The starting design was a nanobody set against a largely helical surface of a DUF2591 domain-containing protein from Gammaproteobacteria. All structures and outcomes here came from computational prediction, and no binding was tested experimentally.

Target: MNVATLEGKELDYWMYKHACEVLENNGTKEEFESGYADGRFHFCEDKALLPDLLETYTINLQRLAGEWLASTSGHSYYADSPLVAANRLVIALRFGSNVEE

Starting nanobody: QVQLQESGGGLVQAGGSLRLSCAASERTLDDNAMGWFRQAPGREREFLAQILWSSGRTYYAESVKDRTTISRDNAKNTVYLEMNNLNADDTGIYFCAARLVFLSRGPEGYAYWGQGTQVTVSS

Computed backbone of the complex, before any changes:
């Protein structure tokens, strides 16, 4: 799946997988689904996270043609939301431009 | 996994200061924010301060920002909390915690917690 198309629950799932790798945790899809149903792991909706993401990953944001461009180190991703654009970029930095289960 | 150990708690006179330390295990903290929380008897855990490990950028709860400092020492893998002008309402258990920066800033987003250190403010 192309990272440029990830959004909503699918993007949240890949953010969860990234977290599991950093924490050295064998989190499962079942654990994600259960937590998501309980209101956890909604990373794409929590705009309060954006400043921390930008600072940690040295992300530049630009408003272009009604969309948001997130970029760093020669990589960039667009989205309708700045947080989605930044999260796509973070996933691509970790997993590359295409992801599969 | 990150292991966290707080120290520096104890009895403090009203008007005094606390200085707490939190040693983290030897894991990479680059994706982390480190935070301090406290819990008074009968109350919910309260956010005090956060520091982004990578940049050192800090955030403070409004209620304590005037008298509180969070800092870190990269070489020692340690986070510090200093709070001045203490009063009885500052009595409680103080916790160090770590979260990934793409997780919620609330307690539910902090994946790792220390056991806490008791601070008691006497008048």
């Amino acid at each position: 799946m192309n990272v440029a198309t990830l959004e909503g629950k699918e993007l949240d799932y890949w953010m969860y997988k990234h977290a599991c790798e950093v924490l050295e945790n064998n989190g499962t899809k079942e654990e994600f689904e259960s937590g998501y149903a309980d209101g956890r792991f909604h990373f794409c909706e929590d705009k309060a996270l954006l400043p921390d993401l930008l600072e940690t990953y040295t992300i530049n944001l630009q408003r272009l043609a009604g969309e948001w461009l997130a970029s760093t180190s020669g990589h960039s991703y667009y989205a309708d939301s700045p947080l989605v654009a930044a999260n796509r970029l973070v996933i691509a930095l970790r997993f590359g431009s295409n992801v599969e289960e | 996994q990150v292991q966290l150990q707080e120290s520096g708690g104890g009895l403090v006179q009203a008007g005094g200061s606390l200085r707490l330390s939190c040693a983290a295990s030897e894991r990479t903290l680059d994706d982390n924010a480190m935070g301090w929380f406290r819990q008074a008897p009968g109350r919910e855990r309260e956010f005090l301060a956060q520091i982004l490990w990578s940049s050192g950028r800090t955030y403070y709860a409004e209620s304590v920002k005037d008298r509180t400092t969070i800092s870190r020492d990269n070489a020692k893998n340690t986070v510090y909390l200093e709070m001045n002008n203490l009063n009885a309402d500052d009595t409680g258990i103080y916790f160090c915690a770590a979260r990934l920066v793409f997780l919620s800033r609330g307690p539910e987003g902090y994946a790792y917690w220390g056991q806490g250190t008791q601070v008691t403010v006497s008048s």

Residues are numbered sequentially along each chain, with no antibody scheme. CDR3 supplied most of the hydrophobic contact: L100 lay against target A19, V22 and L23, V101 against D52 and T56, F102 against M15, H18 and A19, and L103 against F43. Nanobody R99 and R105 formed salt bridges with target D52. CDR2 met target D52 and E55, while CDR1 reached target Y57.

The first mutant was A111→V, at a CDR3 alanine resting on target L23. It was computed to be favorable and became the running best. The valine kept the L23 contact, and nanobody L103 gained target F32 and F41, although Y112 lost its hydrogen bond to the target L23 backbone. The larger side chain may have settled the loop against this hydrophobic patch.

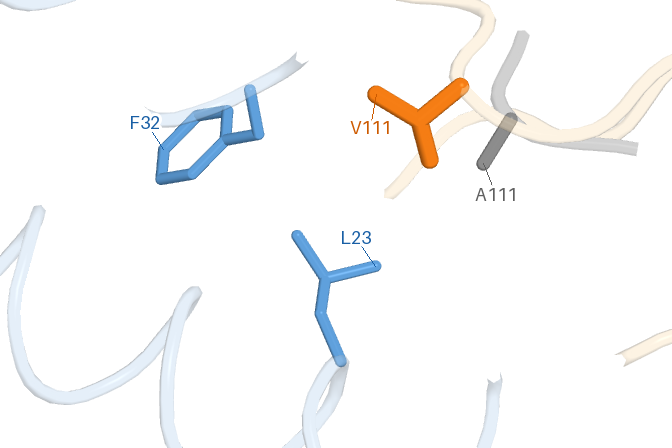
A111→V beside target L23 and F32, with the old side chain in gray, the new one in orange and target residues in blue. Dashes in these pictures mark polar contacts in a single prediction; only those that persist from model to model count as bonds in the text.

G106→R replaced a CDR3 glycine that had no persistent contact with the target. The change was computed to be unfavorable. Arginine found no steady partner either, so the contacts do not explain the loss; perhaps the loop relied on glycine's backbone freedom.

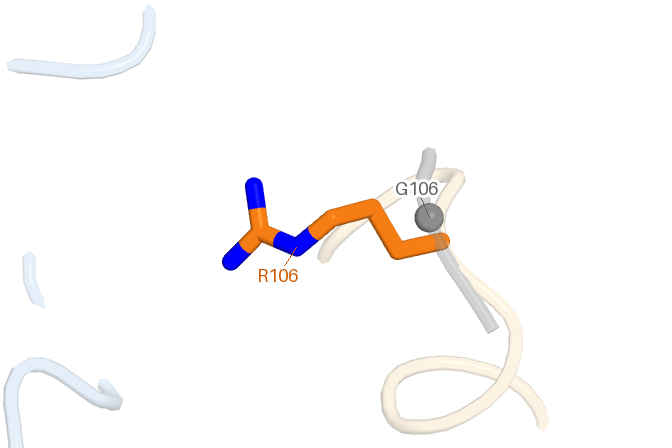
G106→R, with no target residue near enough to be drawn.

Nanobody S104 only grazed target D46 and L49. S104→E was computed to be unfavorable. The glutamate brushed target R40, F41, F43 and L49 without forming a salt bridge. Nanobody R105 gained a hydrogen bond to the target A48 backbone, but L103 lost F32 and F41, and that aromatic contact was probably worth more.

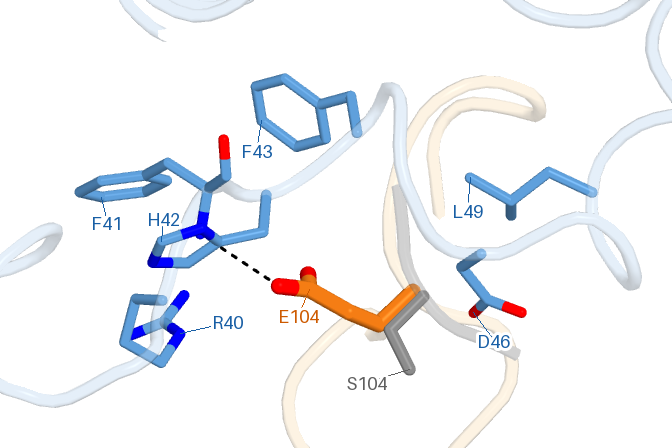
S104→E among target R40, F41, H42, F43, D46 and L49.

L103→V shortened the side chain that sat against target F32, F41 and F43. This was computed to be favorable, and it joined A111→V in the running best. Valine held the same phenylalanines, while nanobody R105 came to rest on target A48. A compact, branched residue seemed to fit the aromatic cluster more comfortably.

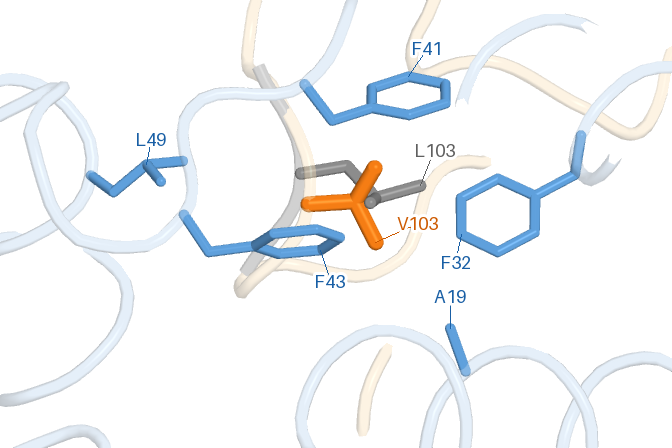
L103→V with target A19, F32, F41, F43 and L49.

In CDR2, Y59→R removed a tyrosine that hydrogen-bonded to target D52. The mutant was computed to be about neutral and was not kept. Despite its complementary charge, the arginine made no lasting contact. Nanobody R105 traded its D52 salt bridge for a hydrogen bond to the target A48 backbone, and V103 lost F43. Simply placing a positive charge near the acid brought no predicted gain.

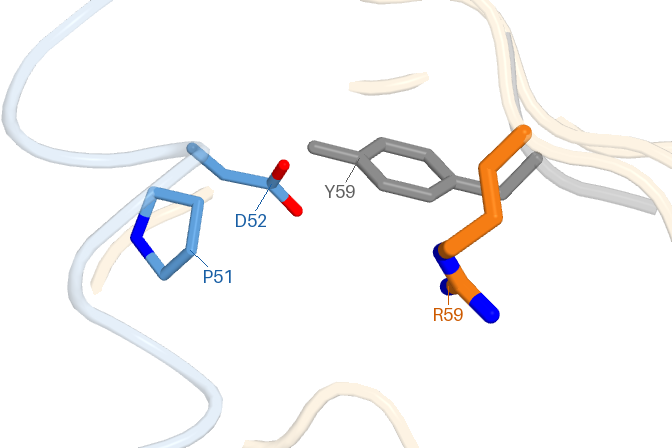
Y59→R near target P51 and D52.

Y112→T altered the CDR3 residue lying against target L23. It was computed to make little difference, so the running best stood. Threonine only skimmed target N26, G27 and T28, suggesting that the ring at this edge contributed little.

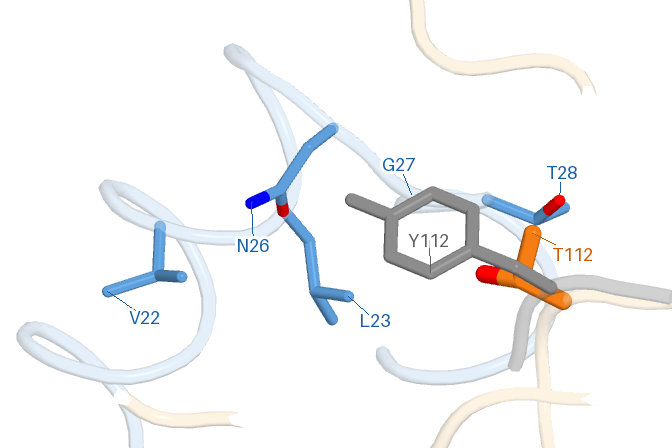
Y112→T with target V22, L23, N26, G27 and T28.

R99→N changed a CDR3 arginine that was salt-bridged to target D52. The result was computed to be strongly unfavorable, and the nanobody could no longer be placed reliably. Asparagine is shorter and uncharged, so it presumably could not sustain the pairing.

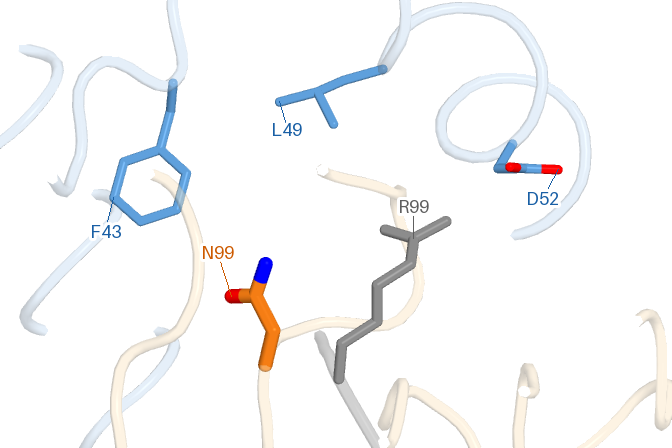
R99→N near target F43, L49 and D52.

Nanobody V101 nestled against target D52, T56 and Y57. Its mutation, V101→Y, was computed to be highly unfavorable, leaving no trustworthy model of the complex. The aromatic ring was probably too large for the space along this helix.

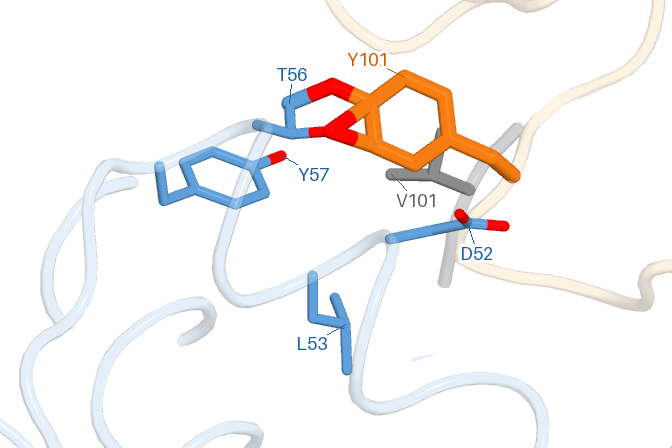
V101→Y with target D52, L53, T56 and Y57.

V103→P returned to the position that contacted target F32, F41 and F43. Proline was computed to be very unfavorable, and the binding mode became uncertain. Since both leucine and valine were accommodated, the likely problem was proline's constrained backbone and missing amide hydrogen, which could distort CDR3.

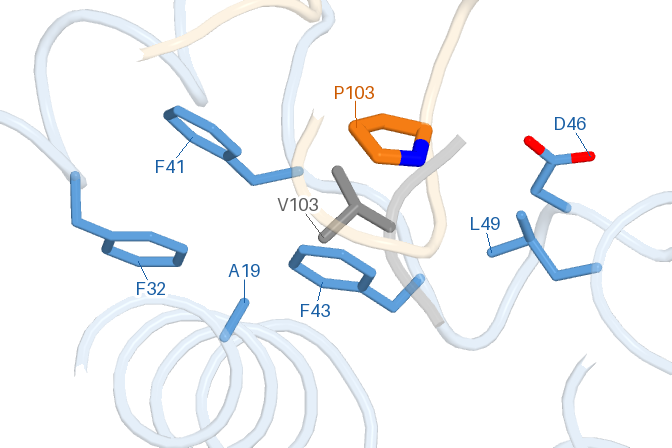
V103→P with target A19, F32, F41, F43, D46 and L49.

In CDR1, D31→L replaced an aspartate that touched and hydrogen-bonded to target Y57. It was computed to be strongly favorable and entered the running best. The leucine lay against target V22 instead, while nanobody L29 gained T56 and Y57, and D30 gained a hydrogen bond to H18. Nanobody R57 lost its packing against target E55, L100 lost L23, and R105 lost its D52 salt bridge. A new hydrophobic contact apparently reseated CDR1, engaging enough of the loop to outweigh those losses.

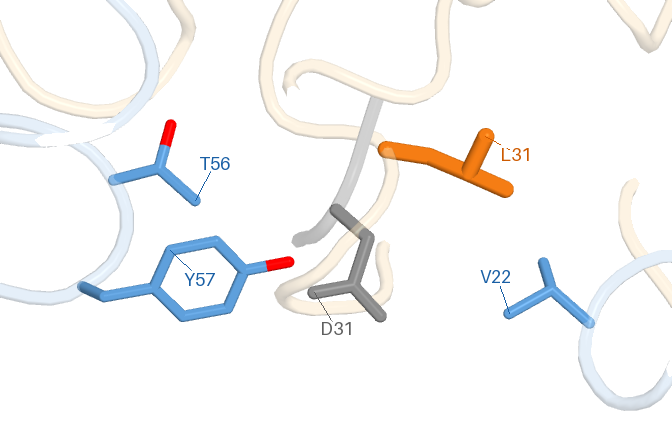
D31→L with target V22, T56 and Y57.

V101→L added a single carbon to the valine facing target D52, T56 and Y57. Even this was computed to be strongly unfavorable, with no dependable placement of the nanobody. Leucine is also hydrophobic, so the result pointed to a restriction on size and shape, as tyrosine had.

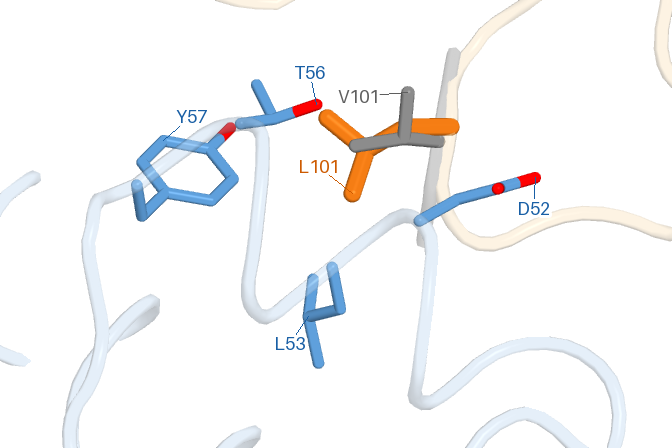
V101→L with target D52, L53, T56 and Y57.

The ring of nanobody F102 lay among target M15, H18, A19 and F43. F102→N was computed to be very unfavorable. Asparagine kept M15 and hydrogen-bonded to H18, but gave up A19 and F43. Nanobody V101 also lost target Y57, though L100 regained L23. A polar bond seemed a poor exchange for a ring filling this mostly hydrophobic site.

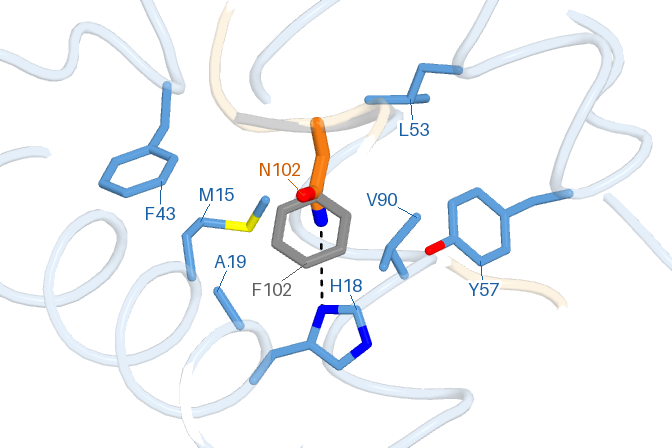
F102→N with target M15, H18, A19, F43, L53, Y57 and V90.

D30→W changed the CDR1 aspartate that now hydrogen-bonded to target H18 and Y57 and touched V22. Tryptophan was computed to be highly unfavorable, and no convincing complex emerged. It could not accept hydrogen bonds as the carboxylate had, and its bulk may also have crowded the loop.

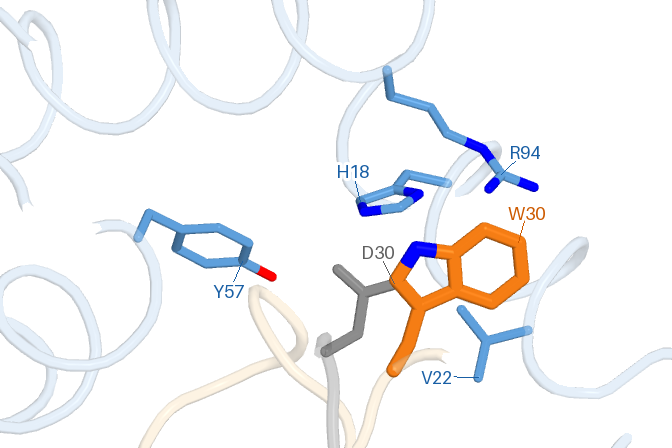
D30→W, overlaid on the earlier design's pose, with target H18, V22, Y57 and R94.

V101→K put a positive charge in place of the valine against target D52, T56 and Y57. The mutation was computed to be strongly unfavorable, leaving the nanobody's position unresolved. The nearby acid did not rescue it. Tyrosine, leucine and lysine differ in chemistry, but all reach farther than valine, which suggested a tight space.

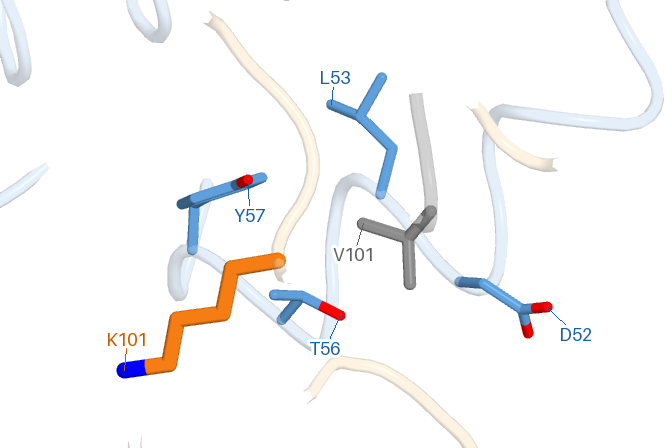
V101→K, overlaid on the earlier design's pose, with target D52, L53, T56 and Y57.

Nanobody V111 rested on target L23, with its backbone hydrogen-bonded to N26 and T28. V111→Y was computed to be unfavorable. The ring spread over L23, T28 and F32, but the N26 bond disappeared. Nanobody L100 and Y112 picked up target L23, and V101 exchanged Y57 for L53. The broader contact may have come at the price of displacing CDR3, making valine a better size than either alanine or tyrosine.

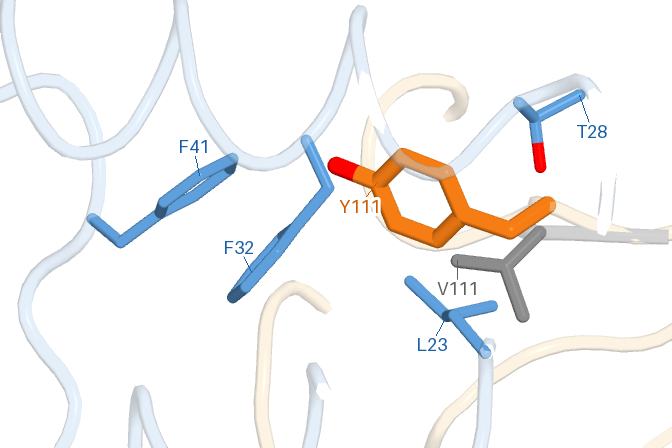
V111→Y with target L23, T28, F32 and F41.

R99→Y substituted an aromatic residue for the arginine paired with target D52. This was computed to be very unfavorable, and no reliable arrangement of the two proteins was found. Neither a small nor a large neutral side chain had stood in for arginine, implicating its charge and reach.

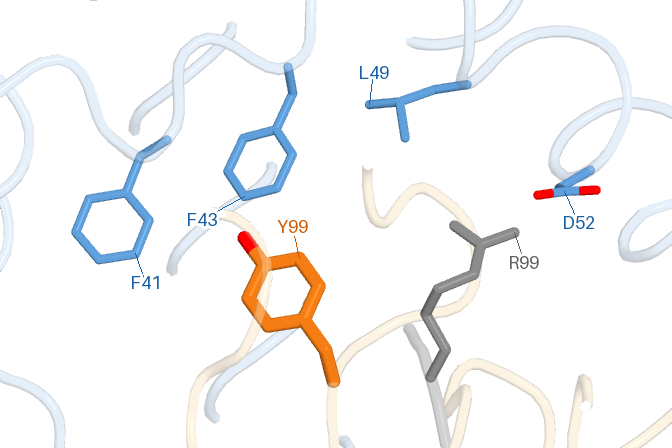
R99→Y near target F41, F43, L49 and D52.

The best design overall was D31→L + L103→V + A111→V. Its binding was computed to be far more favorable than that of the starting nanobody, and its interface was predicted with confidence.

Final nanobody: QVQLQESGGGLVQAGGSLRLSCAASERTLDLNAMGWFRQAPGREREFLAQILWSSGRTYYAESVKDRTTISRDNAKNTVYLEMNNLNADDTGIYFCAARLVFVSRGPEGYVYWGQGTQVTVSS

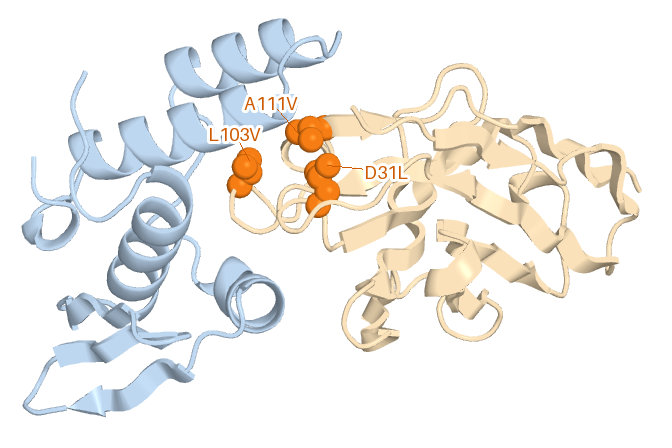
The final complex, with the target in pale blue, the nanobody in pale orange and the side chains that differ from the start as orange spheres.

For this target, the predictions favored a closely fitted hydrophobic CDR3 supported by specific polar pairings. On the nanobody, that meant arginine at 99 for target D52, a compact valine at 101 against T56 and Y57, and an aromatic ring at 102 among M15, H18, A19 and F43. Valine was preferred both at 103, against the target's phenylalanine cluster, and at 111, against L23. In CDR1, the predictions favored leucine at 31 on target V22, beside an aspartate at 30 bonding to H18 and Y57. CDR2 added polar contacts to target D52 and E55, while nanobody positions 59 and 112 tolerated the substitutions tried.

The predictions argued against neutral residues at nanobody position 99, longer side chains at 101, a small polar residue at 102, proline at 103 and bulky rings at 30 or 111. Added charges at 104 and 106, which found no firm partner, were also disfavored.